# Side-chain replacements in a nanobody against a Kribbella DUF7674 protein

The target was a DUF7674 domain-containing protein from Kribbella, and the sequence used may cover just one domain.

Target sequence: MITFAQLPSLLVEWFQSAEEPVRTLIRERPGEGAVLTFGIVSECFWWGIFEPALRVHDVDVIVRCLRVAERLLDEGDQVIQDALVVRVLDYLSDPSWQEVVRLYSGPKA

The site was mostly helical, with adjoining loops, and mixed hydrophobic side chains with charged ones. The binder was a nanobody (VHH) that initially could not be placed reliably on the target.

Starting sequence: QVQLQESGGGLVQAGGSLRLSCAVSGSISRSQIMDWYRQAPGKQRELVASLLFSDVADYADSVKGRFTITRDNAKNTVYLQMNSLKPEDTAVYYCHALYGSRGRGGPDEDYWGQGTQVTVSS

Predicted complex (target, then binder):
Amino acid sequence: MITFAQLPSLLVEWFQSAEEPVRTLIRERPGEGAVLTFGIVSECFWWGIFEPALRVHDVDVIVRCLRVAERLLDEGDQVIQDALVVRVLDYLSDPSWQEVVRLYSGPKA
Amino acid sequence: QVQLQESGGGLVQAGGSLRLSCAVSGSISRSQIMDWYRQAPGKQRELVASLLFSDVADYADSVKGRFTITRDNAKNTVYLQMNSLKPEDTAVYYCHALYGSRGRGGPDEDYWGQGTQVTVSS
């Protein structure tokens, strides 16, 4: 099980470009536990990586983001799962992304 | 725009209880996290309690077992039940809501109430 406390470092490990946004968010929201996790998923993962990749059709990054999201939904704690639902899955329900999601997602996404 | 308004603060003796309310002008079923923060004079604002979308609650160590955060979506209201109050709990308490910026690009949206004073006398 992946805990919400582990997520900031794991995101940077999975996507090196997230290092500065993650460090900035931790500095801005010290001691915010679950609130920080939602920001990591929304600002650093979705707006920082996933949505930009969707916008420019970077298939390699899109597939990696879907696999990360699926893994977090499968192996993440309840805080992580809530953050994924409201910050990633809800955004992916936008009609603009329906074909991409259909083509590349697994059953968890 | 979402507006938050706290109520229920006041003066209470140590060991007593208070219930704070936070009325939200928009639907709280759309907010992603509802929180309470507090700030004592000369100190940094600190997170007290968070209520996630799934109704999982998270608490600062200093209040665990004494405070309970809940919500009533039908009334668009979040509550903080504070039991076994101590003089150290004296602070202005702020309601906070974190909303996603759905479909627009950009950071999540933070909304804050004006604060309500809680004073715990010894």

All structures were computed, and every change in binding was a prediction rather than a measurement. Each round made replacements in the parent, the best binder up to that point. Numbering ran sequentially along each chain, without an antibody scheme.

## Round 1: L52I and D110Y

The binder's L52 lay in CDR2 and D110 in CDR3, neither with assignable contacts. The pair of replacements weakened predicted affinity for the target. The variant also lacked a dependable pose, so contacts could not explain the decline.

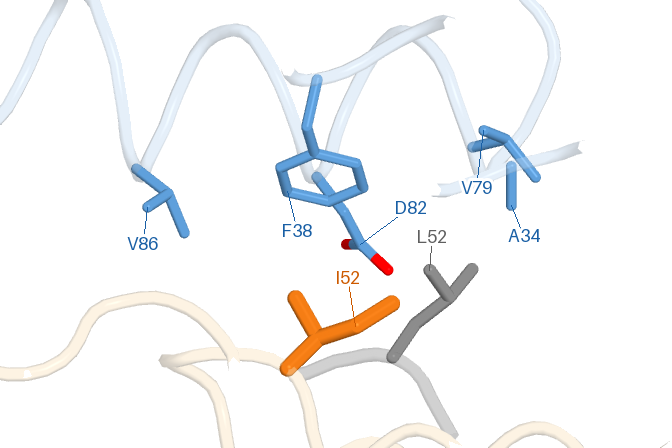
L52I near target F38, V79 and D82, with the old side chain gray, the new one orange and target residues blue. These views use one predicted model apiece and draw its polar contacts as dashes; the text counts only contacts that most of the models share.

## Round 2: L52F and S54K

This round examined an aromatic ring and a positive charge in CDR2 of the still unplaced starting design. Modelled binding was diminished by them. No reliable pose emerged to suggest why, and both were dropped.

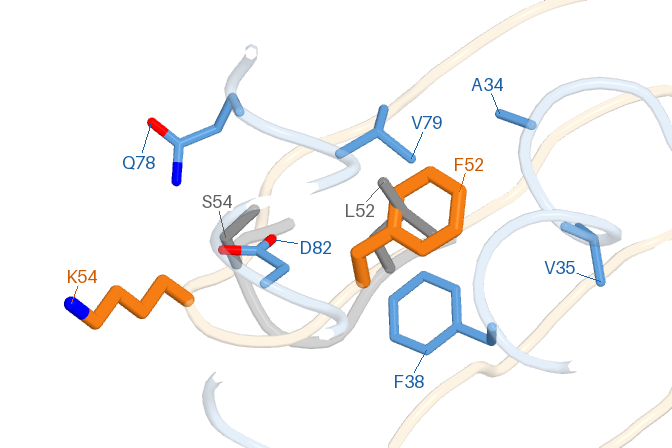
L52F and S54K near target F38, Q78, V79 and D82.

## Round 3: S101N

S101 in CDR3, whose partners were unknown, became asparagine. Predicted binding was sharply up against the parent, and S101N was carried forward.

The nanobody now took a defined pose, with a backbone hydrogen bond from N101 to target Y91. The gain belonged to this single replacement, although a backbone contact did not explain why asparagine helped.

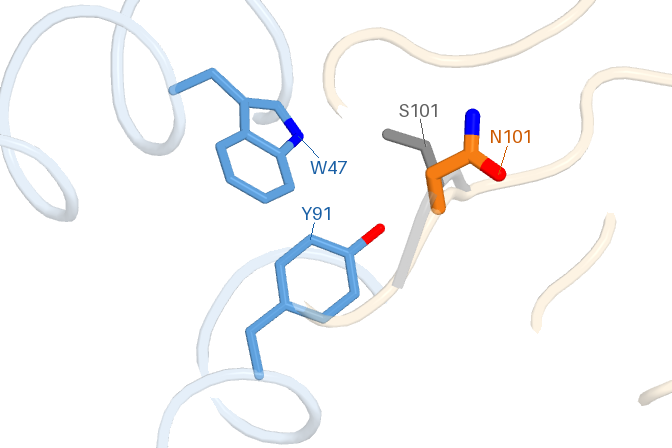
S101N near target W47 and Y91.

## Round 4: D110T

Threonine replaced D110, which had formed a salt bridge from CDR3 to target R29. This greatly weakened predicted affinity, and the pose became uncertain. Threonine is uncharged, so losing the pairing with arginine was the likely cause.

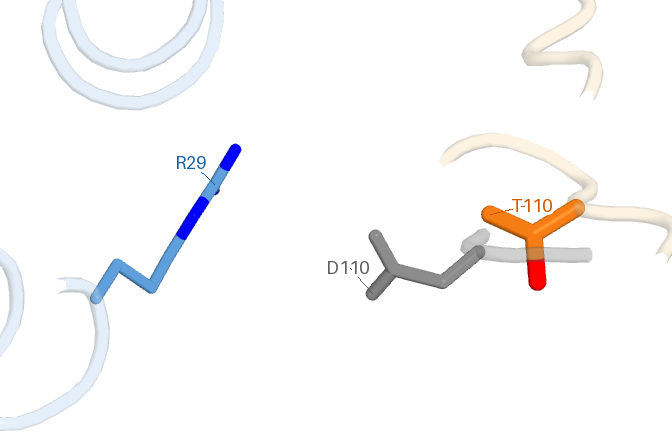
D110T beside target R29.

## Round 5: L52K and G106I

Under examination were L52, which rested against target V79, and G106 in CDR3, whose backbone hydrogen-bonded to target W47. Computed binding was severely diminished by their replacement.

No trustworthy pose remained. Lysine may have brought charge into a hydrophobic patch, or isoleucine may have restricted a flexible loop, but the effects were not separated.

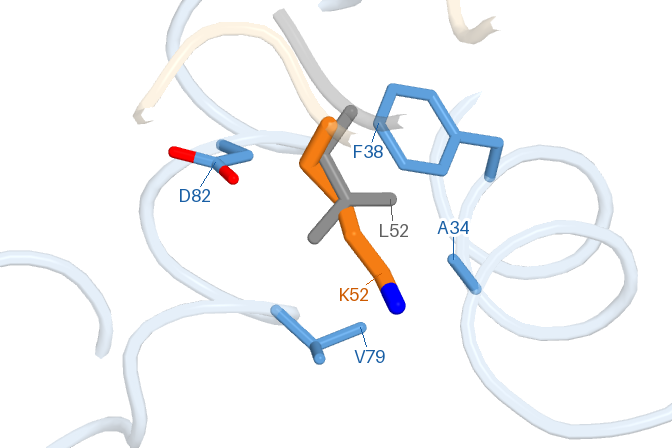
L52K among target A34, F38, V79 and D82.

## Round 6: V56Q, R102I and P107I

V56 in CDR2 lay against target Q78. In CDR3, P107 met target E43, while R102 formed a salt bridge with target D90, hydrogen-bonded to its backbone and to target S93, and leaned on target Y91. With all three replaced, predicted binding was far below the parent's.

The variant could not be placed with confidence. Isoleucine cannot reproduce arginine's polar bonds, a plausible cost, though the other replacements may have contributed.

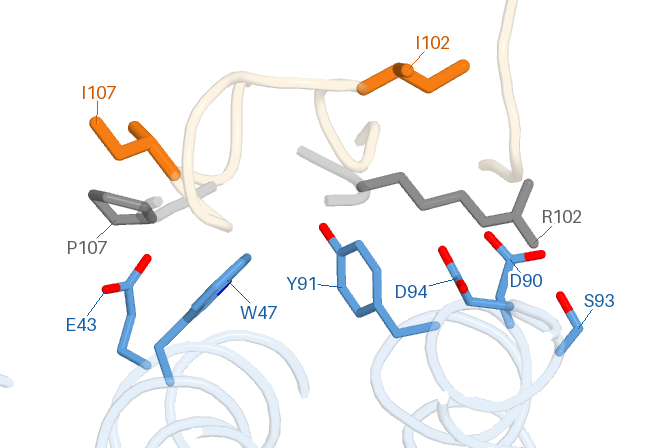
R102I and P107I near target E43, D90, Y91 and S93.

## Round 7: R104E, G106E and D110E

Three CDR3 positions became glutamate. R104 had grazed target W47, G106 had bonded to it through the backbone, and D110 had paired with target R29. The set weakened predicted affinity.

E110 kept the salt bridge, but E106 only brushed target E43, and E104 settled against target W47 close to the like-charged target E51. Elsewhere, binder L47 left target V35, S54 lost its backbone bond to target D82, and R102 lost its salt bridge to target D90. Charge repulsion may have shifted the interface.

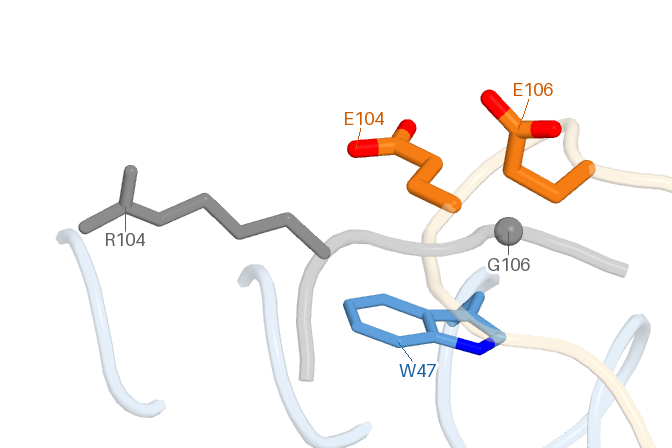
R104E and G106E near target W47, with the old binder laid onto the new pose.

## Round 8: I33S and S54H

This round examined I33 in CDR1, which sat against target F38, and S54, which hydrogen-bonded to target D82 through backbone and side chain. Modelled binding was greatly diminished by the replacements.

The pose was no longer reliable. Serine offered less hydrophobic surface at 33, and histidine put a ring in place of a small hydroxyl at 54; either could have been responsible.

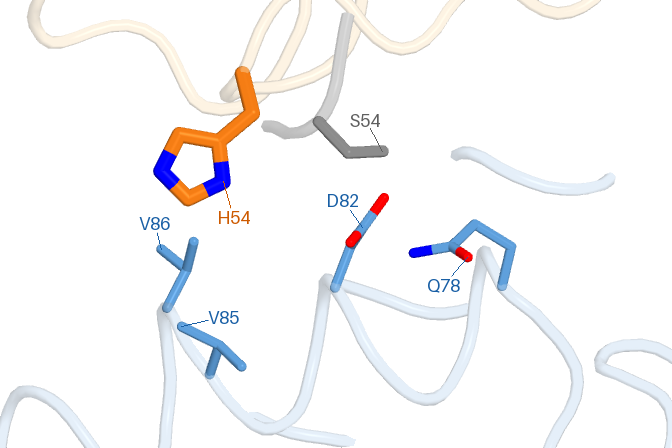
S54H near target Q78, D82, V85 and V86.

## Round 9: L98F and D110S

In CDR3, L98 lightly touched target R29, V35, F38 and R87, and D110 held its salt bridge to target R29. After replacement, predicted binding was steeply down from the parent.

No dependable pose survived. Removing the charge at 110 could have sufficed, as round 4 suggested, so the effect of phenylalanine stayed unknown.

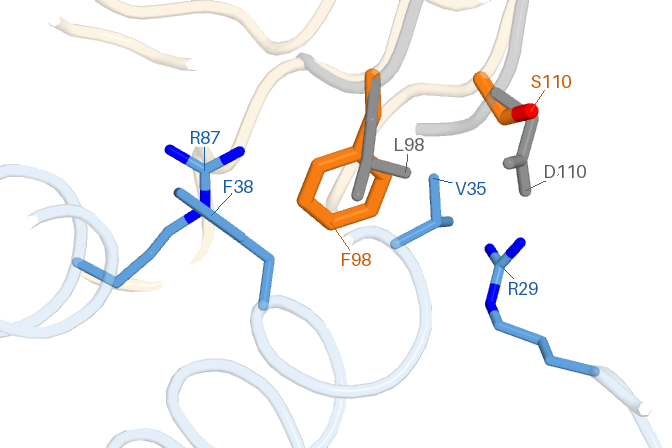
L98F and D110S near target R29, V35, F38 and R87, with the variant laid onto the parent's pose.

## Round 10: I33L, G105S and P107R

The binder's I33 contacted target F38, G105 in CDR3 skimmed target W47, and P107 lay against target E43. Together the replacements greatly improved predicted affinity, and all three entered the parent.

L33 reached target A34 and V35 as well as F38. R107 stayed against target E43 and formed salt bridges with it and target E28, while S105 had no steady partner. Binder R30 gained a salt bridge to target D90, although the backbone bonds from N101 and G106 disappeared. Fuller hydrophobic packing and complementary charge were both plausible reasons, but neither was isolated.

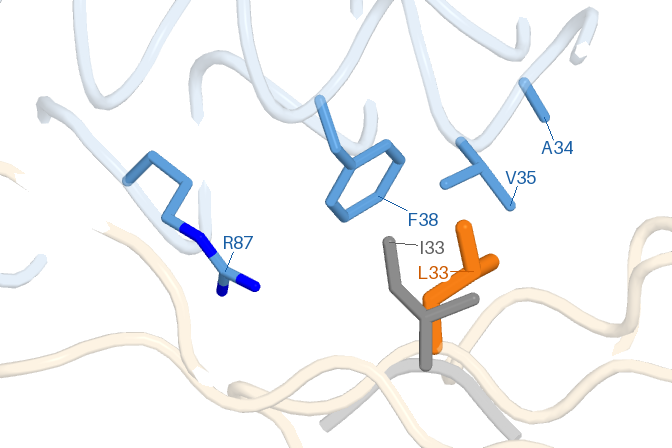
I33L among target A34, V35, F38 and R87.

## Round 11: L33I and S50P

Here L33, spanning target A34, V35 and F38, returned to isoleucine, and S50 in CDR2, grazing target A34 and V35, became proline. Computed binding was greatly diminished.

I33 retained only target F38, and P50 brushed target V35. Binder F53 gained a backbone bond to target D82, but framework Y37 lost its hold on target E32, and L98 its backbone bond to target R87. Isoleucine's shape probably fitted less well, and proline may have distorted the strand.

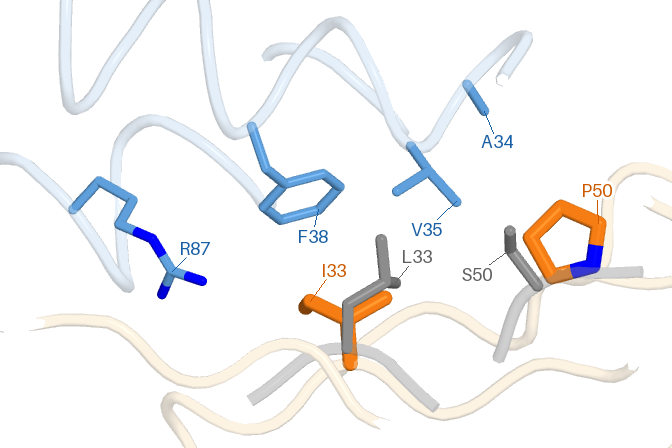
L33I and S50P near target A34, V35 and F38.

## Round 12: S54L

Leucine replaced S54, a hydrogen-bond partner of target D82. Predicted binding was down against the parent.

L54 rested on that aspartate, and both it and binder F53 made backbone bonds there, while L33 slipped off target A34. These new contacts apparently did not make up for a hydroxyl suited to a carboxylate.

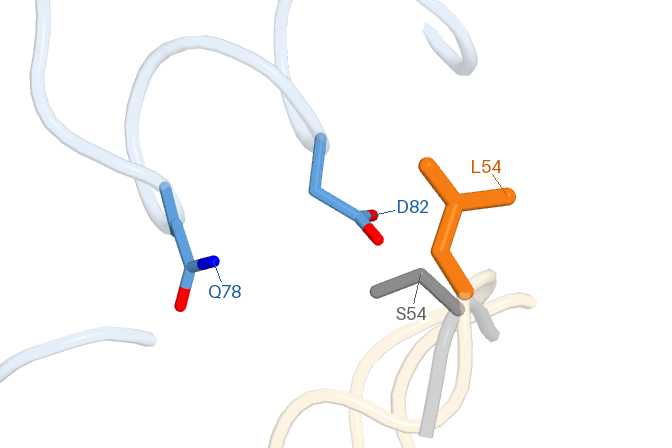
S54L beside target Q78 and D82.

## Round 13: Y99Q and G103V

In CDR3, Y99 made slight contact with target R87, and G103 had no consistent partner. The replacements improved predicted affinity and were both carried forward.

Q99 still only grazed target R87, and V103 just reached target W47. Backbone bonds appeared from binder F53 to target D82 and from N101 to target Y91, suggesting an indirect benefit through loop conformation.

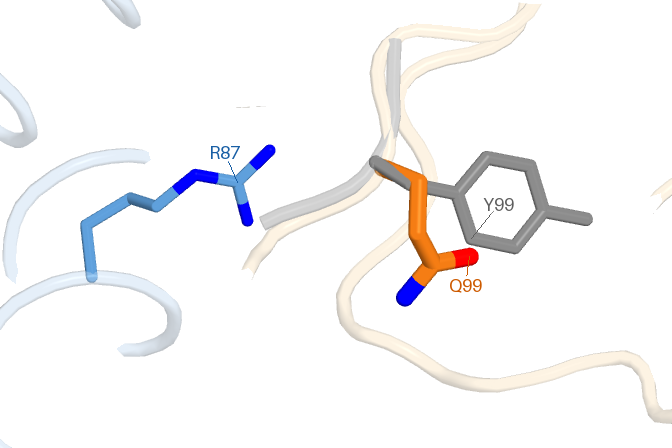
Y99Q beside target R87.

## Round 14: S31I and D58E

This round examined S31 in CDR1, backbone-bonded to target R87, and D58 in CDR2, which lay against target F4. Modelled binding was strongly diminished by the pair of replacements.

I31 made no steady contact, and E58 moved to target V79. Binder Q32 gained contacts with target V86 and R87, and R102 regained its salt bridge to target D90. However, target R87 lost its backbone bond from L98 and its packing with binder D108. Disruption around that arginine probably outweighed the gains.

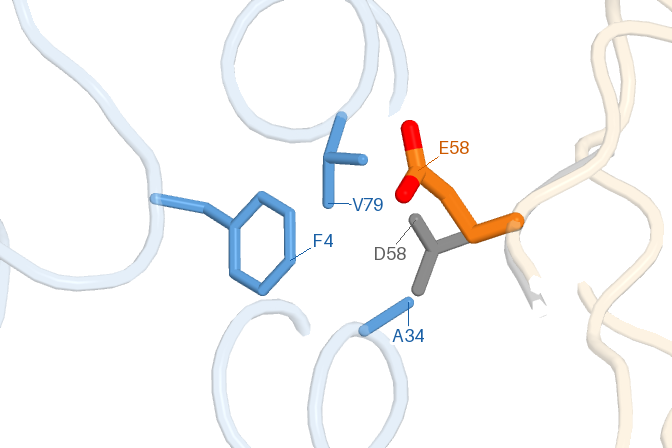
D58E near target F4, A34 and V79.

## Round 15: Q99V and V103G

Q99 and V103 made only glancing contact with target R87 and W47, respectively. With both replaced, predicted binding was about flat, and the parent was retained.

V99 grazed the same arginine, and G103 had no steady partner. Since glycine was back at 103, the gain in round 13 likely owed more to removing tyrosine at 99 than to adding valine at 103.

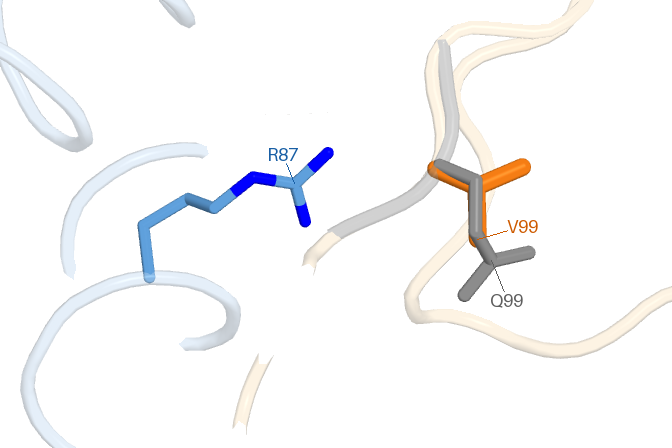
Q99V beside target R87.

## Round 16: R30N and L52F

R30 in CDR1 lay along target V86 and paired with target D90, while L52 nestled among target F38, Q78, V79 and D82. The replacements greatly weakened predicted affinity.

N30 lost the salt bridge and scarcely reached target V86, though R102 picked up a bridge to target D90. F52 traded target Q78 for A34, which binder L33 no longer contacted. Lost charge, crowding by the ring, or both may have been responsible.

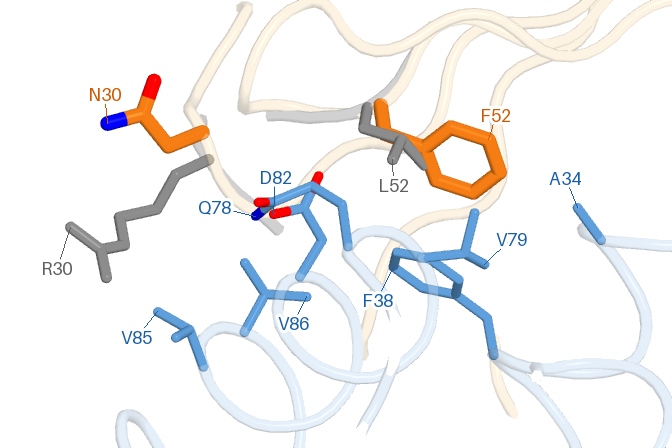
L52F and R30N near target A34, F38, V79, D82 and V86.

## Round 17: N101L

Here leucine was examined in place of N101, whose backbone bonded to target Y91. Computed binding was essentially unaffected, and the parent kept asparagine. L101 made the same bond, consistent with a contact that did not require a particular side chain.

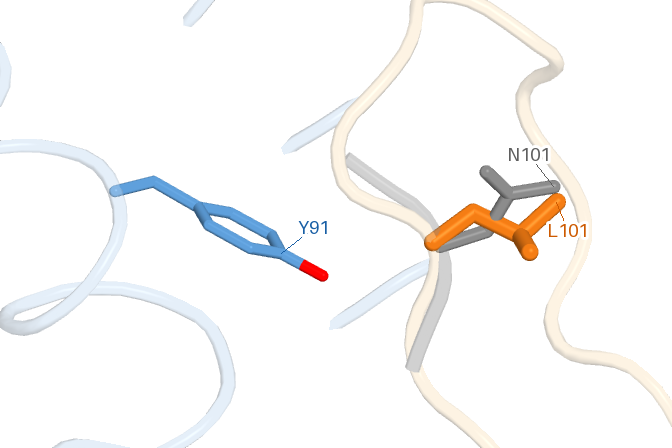
N101L beside target Y91.

## Round 18: S31I, N101S and R104S

S31 and N101 made backbone bonds to target R87 and Y91, respectively, and R104 skimmed target W47. The variant's predicted binding was far down from the parent.

S101 kept its bond and S104 brushed target W47 and R55, but I31 disengaged. Binder Q32 gained contact with target V86, while R102 lost its bond to the backbone of target D90. L98 and D108 lost the same contacts with target R87 as in round 14, which cast suspicion on the shared S31I, although it was not tested alone.

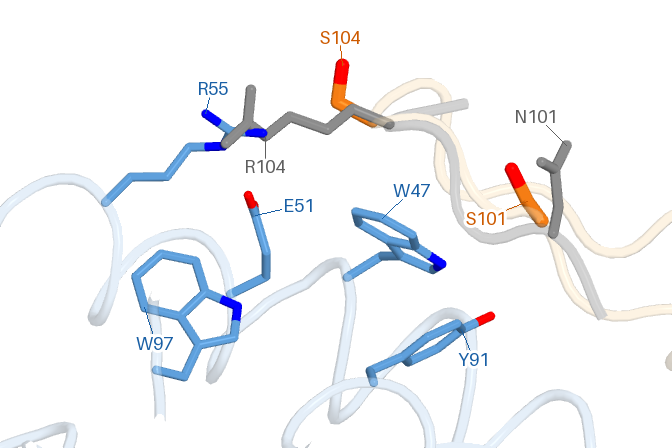
N101S and R104S near target W47, R55 and Y91.

## Round 19: S50Y and F53Y

In CDR2, S50 lightly touched target A34 and V35, while F53 rested on target V86 and backbone-bonded to target D82. The two tyrosines weakened predicted affinity.

Y53 preserved its predecessor's contacts. Y50 pressed against target A34 and V79, but L33 lost target A34 and D58 lost target F4. The added bulk at 50 may have displaced these neighbours.

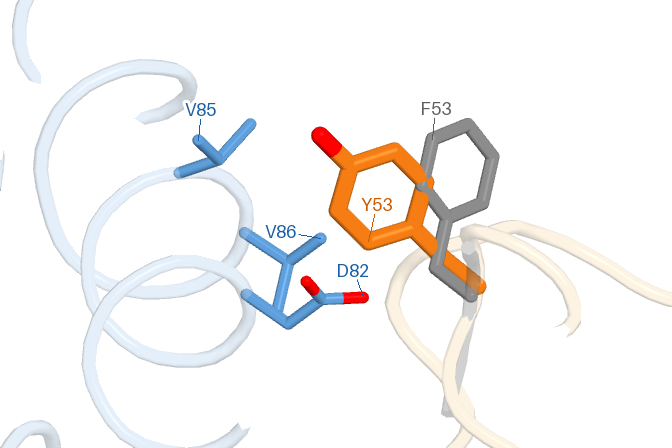
F53Y near target D82, V85 and V86.

## The resulting design and what the target favored

The best design came from round 13 and carried I33L, Y99Q, S101N, G103V, G105S and P107R. Its interface was confidently modelled, and its predicted binding far exceeded that of the start.

Final sequence: QVQLQESGGGLVQAGGSLRLSCAVSGSISRSQLMDWYRQAPGKQRELVASLLFSDVADYADSVKGRFTITRDNAKNTVYLQMNSLKPEDTAVYYCHALQGNRVRSGRDEDYWGQGTQVTVSS

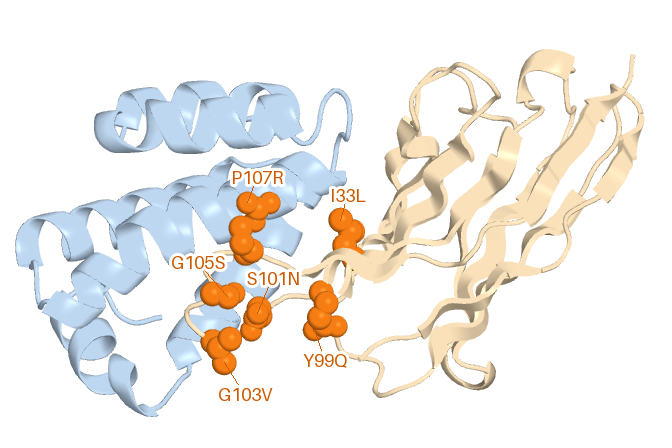
The whole final complex, with the target pale blue, the binder pale orange and side chains differing from the start as orange spheres.

The predictions favored medium-sized hydrophobic side chains over target A34, V35, F38 and V79, supplied by binder L33 and L52. Framework Y37 and L47 extended the interface to target E32, and binder F53 covered target V86.

Around this core they favored complementary charges: binder R30 with target D90, R107 with target E28 and E43, D108 with target R87, and D110 with target R29. Only the last pairing was probed by a single replacement. Small serines suited binder positions 31 and 54, facing target R87 and D82, while R102 engaged target D90 and Y91. Positions 99, 101 and 103 tolerated some variation once the pose was established.

The predictions argued against removing the acid at binder position 110 or enlarging S54. Less certainly, because the replacements came in groups, they disfavored substituting L52, isoleucine at 31, proline or tyrosine at 50, and extra acidic residues in CDR3 near target E43 and E51.